The binder covers a mixed patch on the target: one exposed face of a helix, the edge strand beside it, and the charged loop that follows the helix. Greasy, aromatic, acidic and basic groups sit close together there, so neighbouring binder positions face quite different demands. The target is Testis expressed 30 from the rainbow trout, Oncorhynchus mykiss, and the sequence shown may be only one domain of it. The binder is a nanobody, a single antibody domain that grips mainly with three loops, CDR1, CDR2 and CDR3.

Target sequence: MTIPFGEKHLVAVLSIPANASDVQTAVILTHGAGGDMNFKHLVSLAHALSSNGLLCLRFTCKCLNLVYRVKAYHAVWEYLKNLEKFTIRNIFLGGKQSKLFYNLN
Starting binder: QVQLVESGGGLVQAEGSLRLSCLVSGDTLIGSPIGWYRQAPGKQREFVARIFSYAPDEYADSVRGRFTISKDNSKKTLYLQMGSLQPEDTAVYYCRLRSFDDYWGQGTQVTVSS

Residues are numbered straight along each chain, not by an antibody scheme. The structures and the outcomes below are all computed, so treat them as a model's reasonable guesses, not as measurements.

In the starting model, CDR2 lies over the strand and the helix. Binder Y54 rests on target F5, K71 and H74, while binder S53 hydrogen-bonds to target E78. Binder R50 and R96 form salt bridges with target E84. In CDR3, binder R98 reaches the target backbone at K81, L83 and F86, and binder D101 pairs with target R89. Each variant below is made from the best design so far.

Problem: Binder F52, in CDR2, lies against target E78, and binder F100, in CDR3, lies against target N105. Hypothetically, would F52->L + F100->Q make this binder worse at binding the target or better?

Solution: Better, and by a large predicted margin; both changes are carried forward. L52 makes light contact with E78 and N82, and Q100 with K81 and R89. Nearby, binder Y54 gains a hydrogen bond to H74 and contact with A75, while R50 loses its hydrogen bond to N82 but keeps its salt bridge. A polar side chain probably suits the charged surroundings of position 100, though the two changes aren't separated.

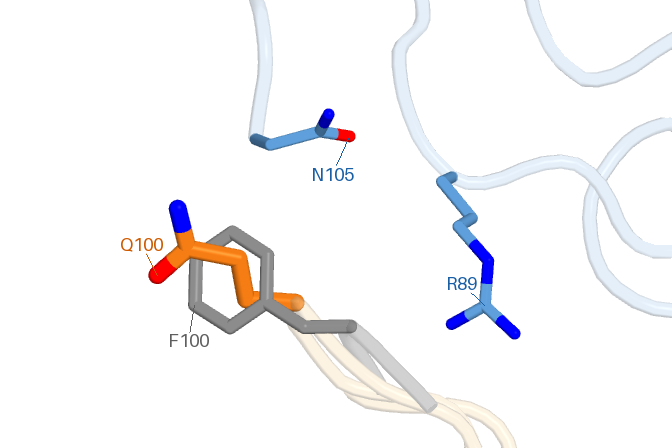
F100->Q in close-up, with the old side chain gray, the new one orange, and target residues R89 and N105 blue. Each close-up shows one of several predicted models, with close polar atoms joined by dashes; the discussion ignores those that don't recur across predictions.

Problem: Binder G31, in CDR1, hydrogen-bonds to target H74 through its backbone. S53 hydrogen-bonds to E78 through both backbone and side chain. Y54 rests on F5, K71, H74 and A75, bonds to H74, and pairs backbone to backbone with G6. Assess whether G31->P + S53->R + Y54->K damages predicted binding to the target.

Solution: It does; binding suffers badly. The model no longer settles on a dependable placement, so there are no new contacts to read. One likely factor is that K54 gives up an aromatic ring and brings a positive charge close to target K71. The best design so far is unchanged.

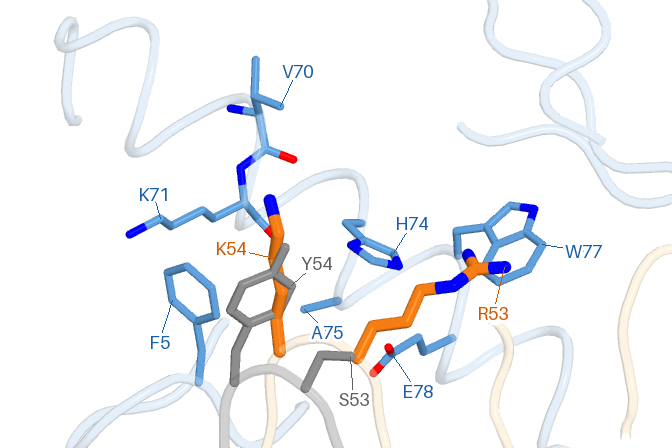
S53->R and Y54->K, with the variant laid onto the earlier design's pose, near target residues F5, K71, H74 and E78.

Problem: Binder G31 still has its backbone hydrogen bond to target H74, and L52 lightly touches E78 and N82. If you tried G31->N + L52->F in the binder, what outcome for predicted binding would you anticipate?

Solution: A decline, plain but not drastic, so neither change is kept. N31 has only light contact with H74 and W77, and F52 touches the same two residues L52 did. The clearer loss is next door, where binder Y54 drops its hydrogen bond to H74 and its contact with A75. Perhaps the bulkier F52 disturbs its neighbour, but N31 arrives with it.

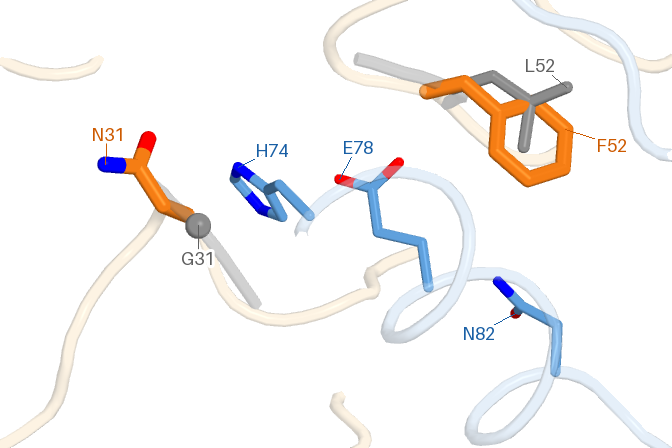
G31->N and L52->F in close-up, near target residues H74, E78 and N82.

Problem: Binder S53 hydrogen-bonds to target E78. Binder R98, in CDR3, lies along K81 and N82, and its side chain hydrogen-bonds to their backbone. Does S53->L + R98->M make this binder a better predicted binder?

Solution: No, a much worse one. No reliable docked arrangement emerges, and the best design so far stands. Both new side chains are greasy and can't form the hydrogen bonds of the ones they replace, which probably matters, though the pair can't be split.

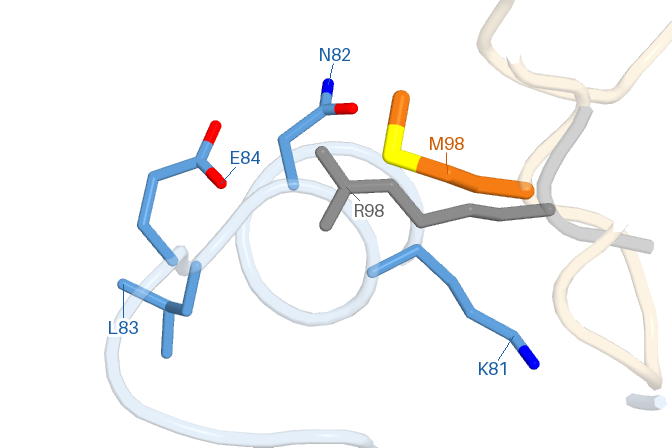
R98->M, with the variant laid onto the earlier design's pose, near target residues K81, N82, L83 and E84.

Problem: Binder R50, in CDR2, rests on target N82 and forms a salt bridge with E84. R98 holds the backbone of K81 and N82, and D101 forms a salt bridge with R89. Does R50->Y + R98->S + D101->E give this binder better predicted affinity for the target than the best design so far has?

Solution: No, far poorer affinity. The binder moves to a different pose, where Y50 lies against target A33 and L64, S98 contacts L64 and bonds to its backbone, and E101 has no steady contact. Losing two arginines, one of them paired with acidic E84, probably loosens the original placement. None of the three changes is kept.

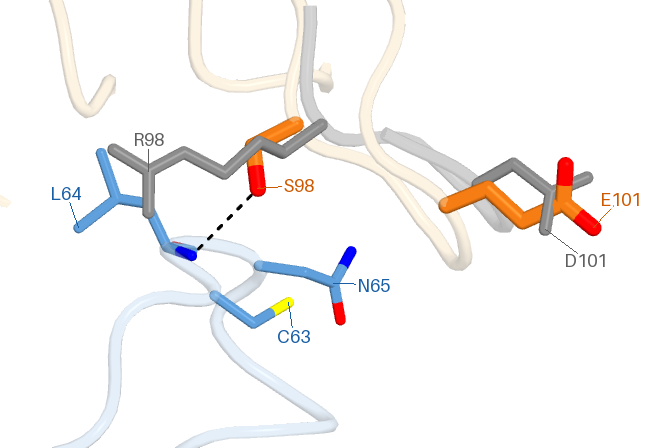
R98->S and D101->E, with the old binder laid onto the new pose, near target residues C63, L64 and N65.

Problem: Binder Y54 sits over target F5, K71, H74 and A75, with hydrogen bonds to G6 and H74. R96 forms a salt bridge with E84, and R98 bonds to the backbone of K81 and N82. Hypothetically, would Y54->P + R96->G + R98->Y make this binder worse at binding the target or better?

Solution: Worse, by a large predicted margin. The model can't place the variant with any confidence, so the best design so far stays. The set removes an aromatic ring and two positive charges at once, a likely but unseparated cause.

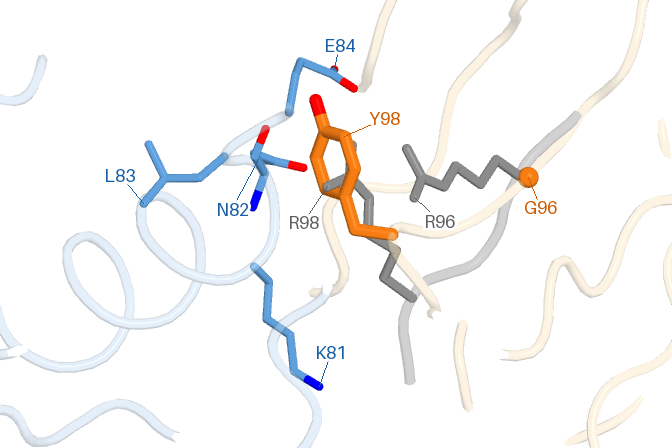
R96->G and R98->Y, with the variant laid onto the earlier design's pose, near target residues K81, N82, L83 and E84.

Problem: Binder P33, in CDR1, rests on target W77 and K81. R98 grips the backbone of K81 and N82, and Q100 lightly touches K81 and R89. Assess whether P33->I + R98->H + Q100->P damages predicted binding to the target.

Solution: It does; binding suffers severely. No trustworthy interface remains to describe, and nothing is carried forward. Histidine is shorter than arginine and often uncharged, so H98 may not replace the old grip, but the other two changes could contribute.

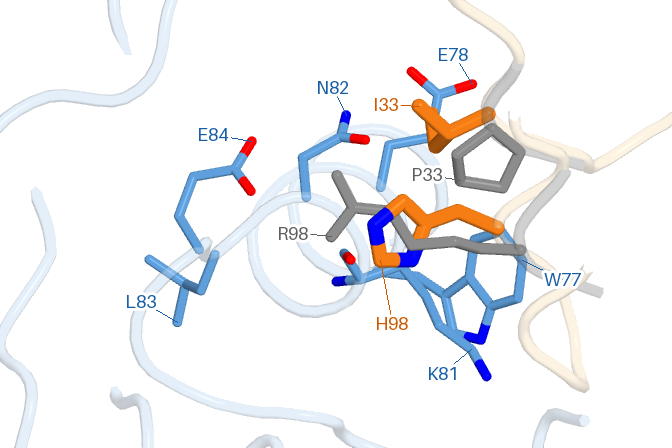
P33->I and R98->H, with the variant laid onto the earlier design's pose, near target residues W77, K81, N82 and E84.

Problem: Binder P33 lies against target W77 and K81, R96 forms its salt bridge with E84, and S99 hydrogen-bonds to K81 through its backbone. If you tried P33->I + R96->A + S99->N in the binder, what outcome for predicted binding would you anticipate?

Solution: A steep decline. The model again gives no firm placement, and the best design so far is kept. Alanine has no charge to offer E84, which is a probable part of the loss. The shares of I33 and N99 remain unknown.

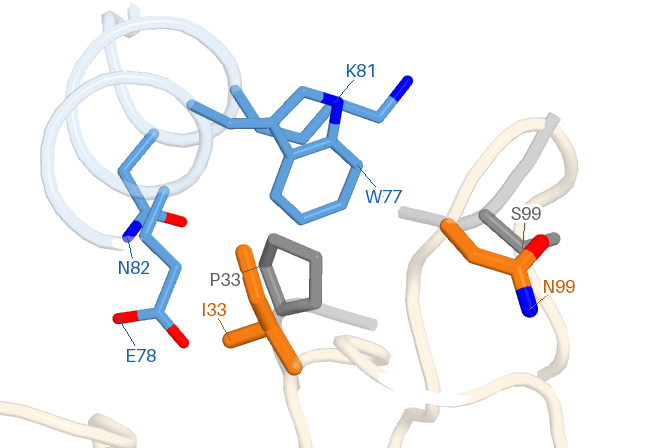
P33->I and S99->N in close-up, near target residues W77, E78, K81 and N82.

Problem: This variant has a single change. Binder R98 lies along target K81 and N82 and hydrogen-bonds to their backbone through its side chain. Does R98->H make this binder a better predicted binder?

Solution: No, a far worse one, and the change is dropped. The docked pose becomes unreliable. With nothing else altered, the loss belongs to this position. Histidine's shorter side chain probably can't do the work of arginine's long, charged one.

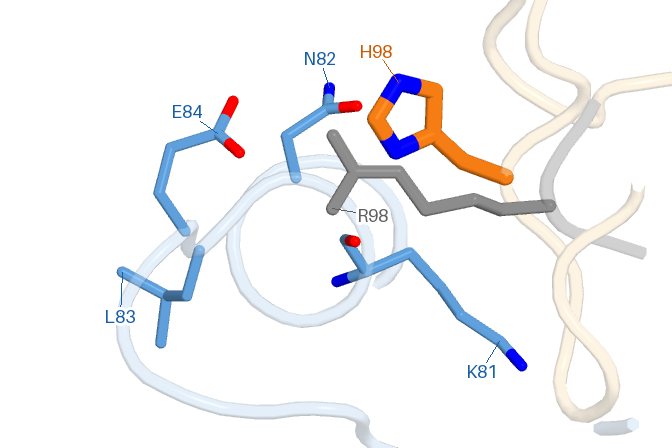
R98->H, with the variant laid onto the earlier design's pose, near target residues K81, N82, L83 and E84.

Problem: Take the same binder arginine, with the same hold on the backbone of target K81 and N82. Does R98->Y give this binder better predicted affinity for the target than the best design so far has?

Solution: No, much poorer affinity, so R98 stays. The model loses its grip on the placement here too. Tyrosine is large and can hydrogen-bond, but it has no positive charge, so size alone seems not to be enough.

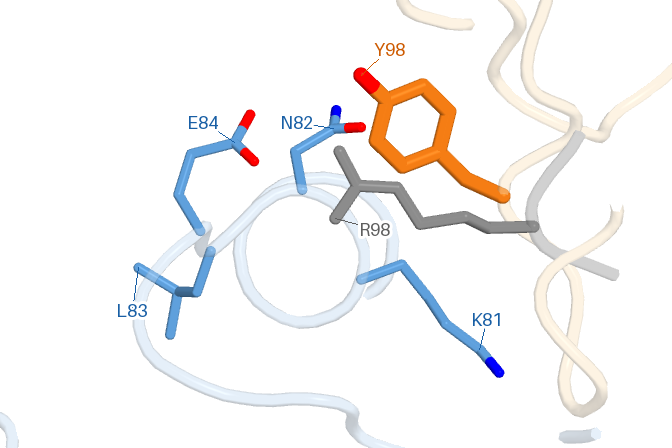
R98->Y, with the variant laid onto the earlier design's pose, near target residues K81, N82, L83 and E84.

Problem: Binder R50 rests on target N82 and forms a salt bridge with E84. Hypothetically, would R50->I, made alone, make this binder worse at binding the target or better?

Solution: Worse, and drastically so in the prediction; R50 is retained. No dependable contacts survive to compare. Isoleucine is uncharged, so it can't pair with acidic E84, and that is the likeliest reason.

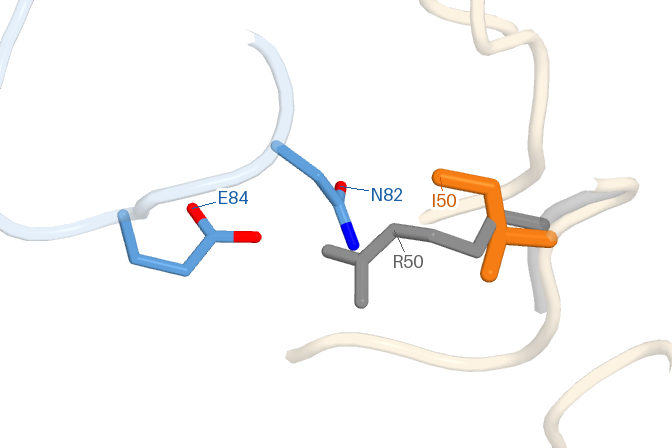
R50->I in close-up, near target residues N82 and E84.

Problem: Binder L29, in CDR1, has no steady contact with the target, and Q100 only lightly touches target K81 and R89. Assess whether L29->S + Q100->S damages predicted binding to the target.

Solution: It doesn't; binding is stable. S29 also stays clear of the target, and S100 keeps the same light touch on K81 and R89. Both residues at position 100 are polar, which may be all this spot asks. With no gain, the best design so far keeps L29 and Q100.

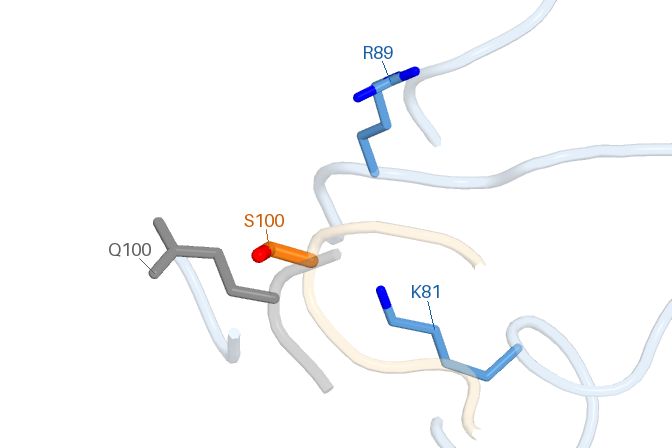
Q100->S in close-up, near target residues K81 and R89.

Problem: Binder T28 and I34, both in CDR1, have no steady contact with the target, while L52 lightly touches target E78 and N82. If you tried T28->I + I34->L + L52->F in the binder, what outcome for predicted binding would you anticipate?

Solution: A large decline, and all three changes are dropped. F52 rests more firmly on E78, and P33 gains contact with N82, but binder Y54 again loses its hydrogen bond to H74 and its contact with A75. Those losses point the right way, yet the contacts don't explain so big a fall.

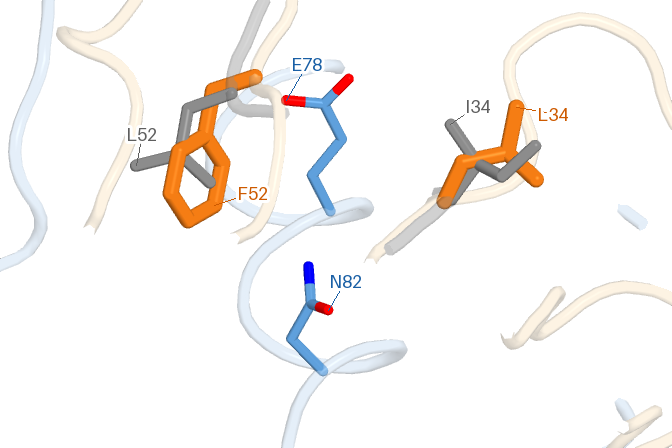
I34->L and L52->F in close-up, near target residues E78 and N82.

Problem: Binder Y54 rests on target F5, K71, H74 and A75, hydrogen-bonds to H74, and pairs backbone to backbone with G6. Does Y54->H make this binder a better predicted binder?

Solution: Yes, it does, plainly, and H54 is carried forward. H54 keeps every one of those contacts, so the list doesn't show where the gain comes from. Histidine is smaller than tyrosine but still aromatic and polar, which may be why it fits the same role.

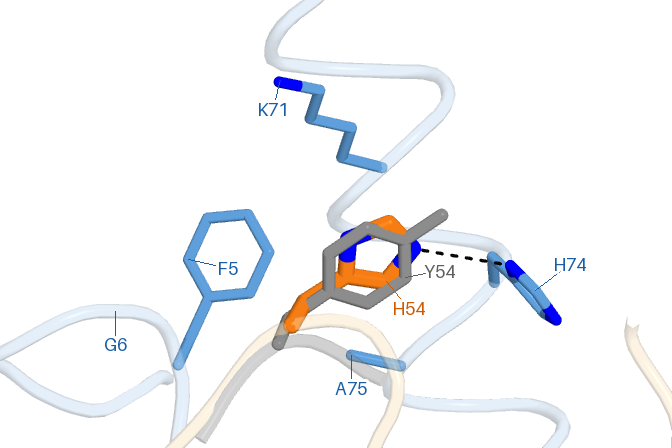
Y54->H in close-up, near target residues F5, G6, K71, H74 and A75.

Problem: Binder S53 hydrogen-bonds to target E78. H54 covers F5, K71, H74 and A75 and bonds to G6 and H74. E58, at the edge of CDR2, lightly touches P4. Does S53->F + H54->N + E58->M give this binder better predicted affinity for the target than the best design so far has?

Solution: No, far poorer affinity, and H54 stays along with its neighbours. No stable arrangement is predicted. Asparagine is polar but lacks the aromatic ring, and phenylalanine can't replace serine's side-chain hydrogen bond. Either may hurt, and the variant doesn't say which.

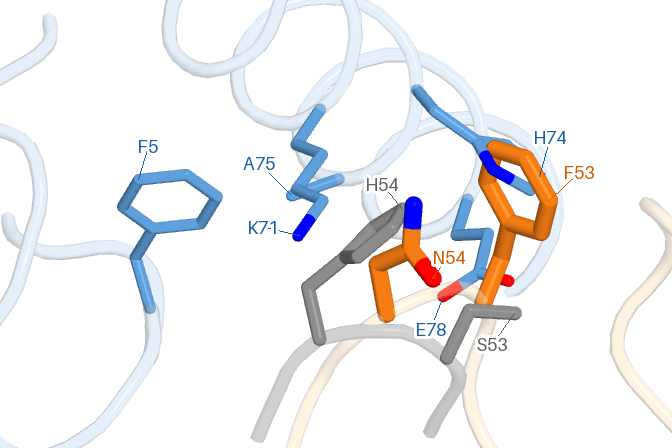
S53->F and H54->N, with the variant laid onto the earlier design's pose, near target residues F5, K71, H74 and E78.

Problem: Binder L29 has no steady target contact, G31 now only lightly touches target H74, W77 and E78, and S53 hydrogen-bonds to E78 through backbone and side chain. Hypothetically, would L29->G + G31->N + S53->T make this binder worse at binding the target or better?

Solution: Better, by a plain predicted margin, and all three changes are carried forward. T53 keeps both kinds of hydrogen bond to E78 and also rests on H74. G29 and N31 have no steady contact, and P33 loses its contact with E78. Threonine is serine with an extra methyl group, which probably supplies the new contact, but the gain belongs to the set.

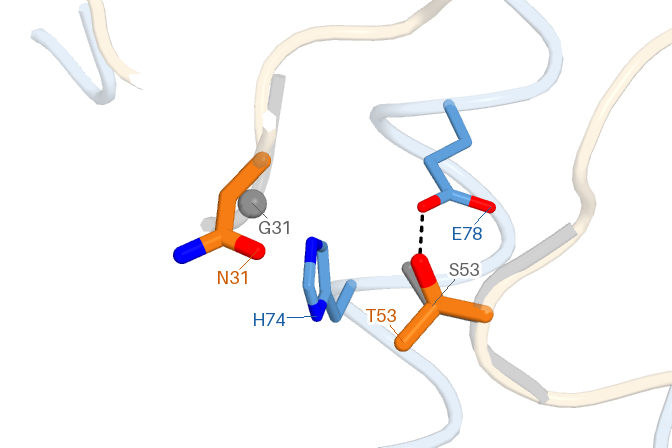
G31->N and S53->T in close-up, near target residues H74 and E78.

Problem: Binder R50 pairs with target E84 and rests on N82. R98 lies on K81 and hydrogen-bonds to the backbone of K81, L83 and F86. S99 bonds to K81 through its backbone. Assess whether R50->G + R98->K + S99->Y damages predicted binding to the target.

Solution: It does; binding suffers heavily. The model offers no secure pose, and the best design so far is unchanged. Glycine removes the charge that faces E84, a likely cause given what R50->I does alone. Whether K98 would be tolerated by itself stays open.

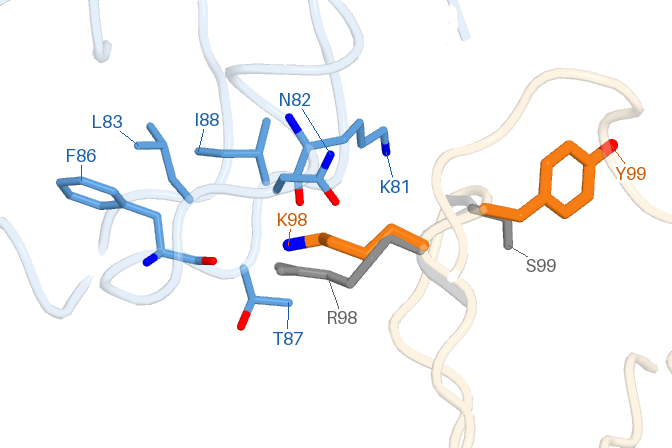
R98->K and S99->Y, with the variant laid onto the earlier design's pose, near target residues K81, L83, F86 and T87.

Problem: Binder R98 still lies on target K81 and bonds to the backbone of K81, L83 and F86. If you tried R98->L alone in the binder, what outcome for predicted binding would you anticipate?

Solution: A sharp decline, so R98 remains. The predicted placement falls apart. Leucine has neither charge nor hydrogen-bonding groups in its side chain, so it can't replace arginine's bonds to the target backbone.

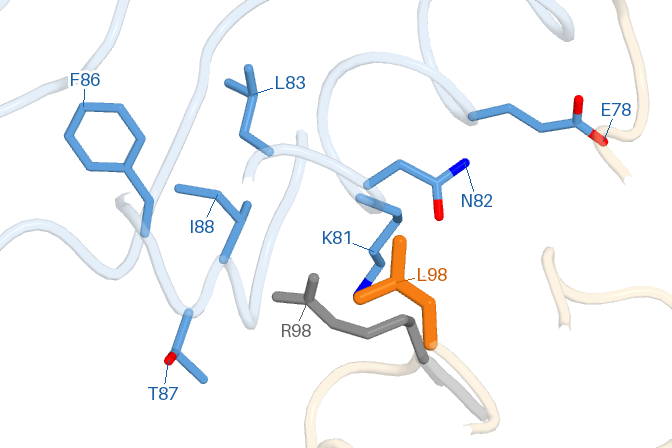
R98->L, with the variant laid onto the earlier design's pose, near target residues K81, N82, L83 and F86.

Problem: Binder R50 forms its salt bridge with target E84, P56 lightly touches G6 and E7, and R98 holds the backbone of K81, L83 and F86. Does R50->Y + P56->A + R98->T make this binder a better predicted binder?

Solution: No, a far worse one, and none of the changes is kept. No believable interface is left to read. Both arginines give way to uncharged residues, the probable main loss, while the effect of A56 can't be told.

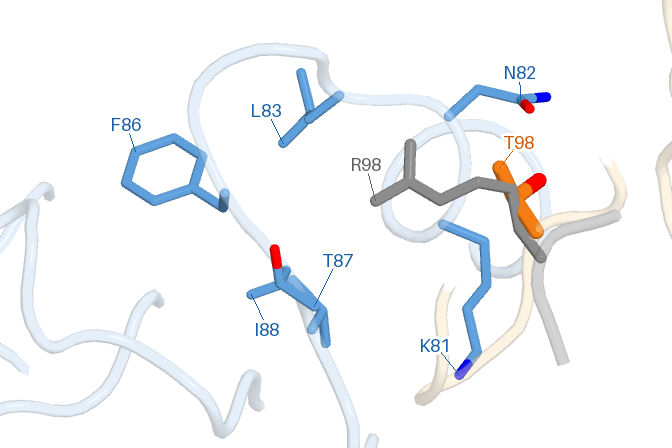
R98->T, with the variant laid onto the earlier design's pose, near target residues K81, N82, L83 and F86.

The best design overall is therefore the one that carries L29->G, G31->N, F52->L, S53->T, Y54->H and F100->Q. It is predicted to bind far better than the starting binder, though whether it really binds is unknown.

Final binder: QVQLVESGGGLVQAEGSLRLSCLVSGDTGINSPIGWYRQAPGKQREFVARILTHAPDEYADSVRGRFTISKDNSKKTLYLQMGSLQPEDTAVYYCRLRSQDDYWGQGTQVTVSS

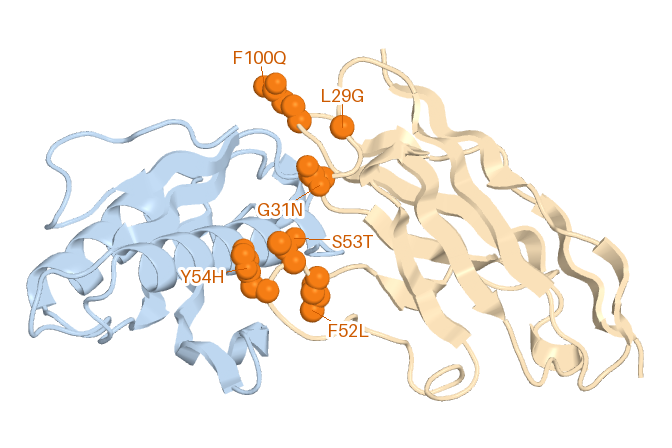
The whole final complex, with the target pale blue, the binder pale orange, and the side chains that differ from the start shown as orange spheres.

What does this target want from a binder? The predictions favor arginine at binder positions 50 and 98 most clearly. R50 faces acidic E84, and isoleucine there fails on its own. R98 holds the target backbone after the helix, and histidine, tyrosine and leucine each fail alone, so avoid trading it for a shorter or uncharged side chain. Lysine at 98 was tried only alongside other changes. R96 also pairs with E84, and D101 with R89. Keeping both is sensible, but their replacements were never tested alone.

In CDR2, position 54 favors an aromatic, polar side chain over F5, K71, H74 and A75, with histidine predicted better than tyrosine. Position 53 appears to want a small side chain with a hydroxyl group, facing E78. Larger or greasy residues there appear only in failing sets. At position 52, leucine looks safer than phenylalanine, which in these models always goes with a lost hydrogen bond between position 54 and H74.

P33, against W77 and K81, is best left alone, since isoleucine appears only in failing sets. Position 100 seems content with a small or medium polar residue, and position 29, which has no steady contact in the later designs, looks tolerant.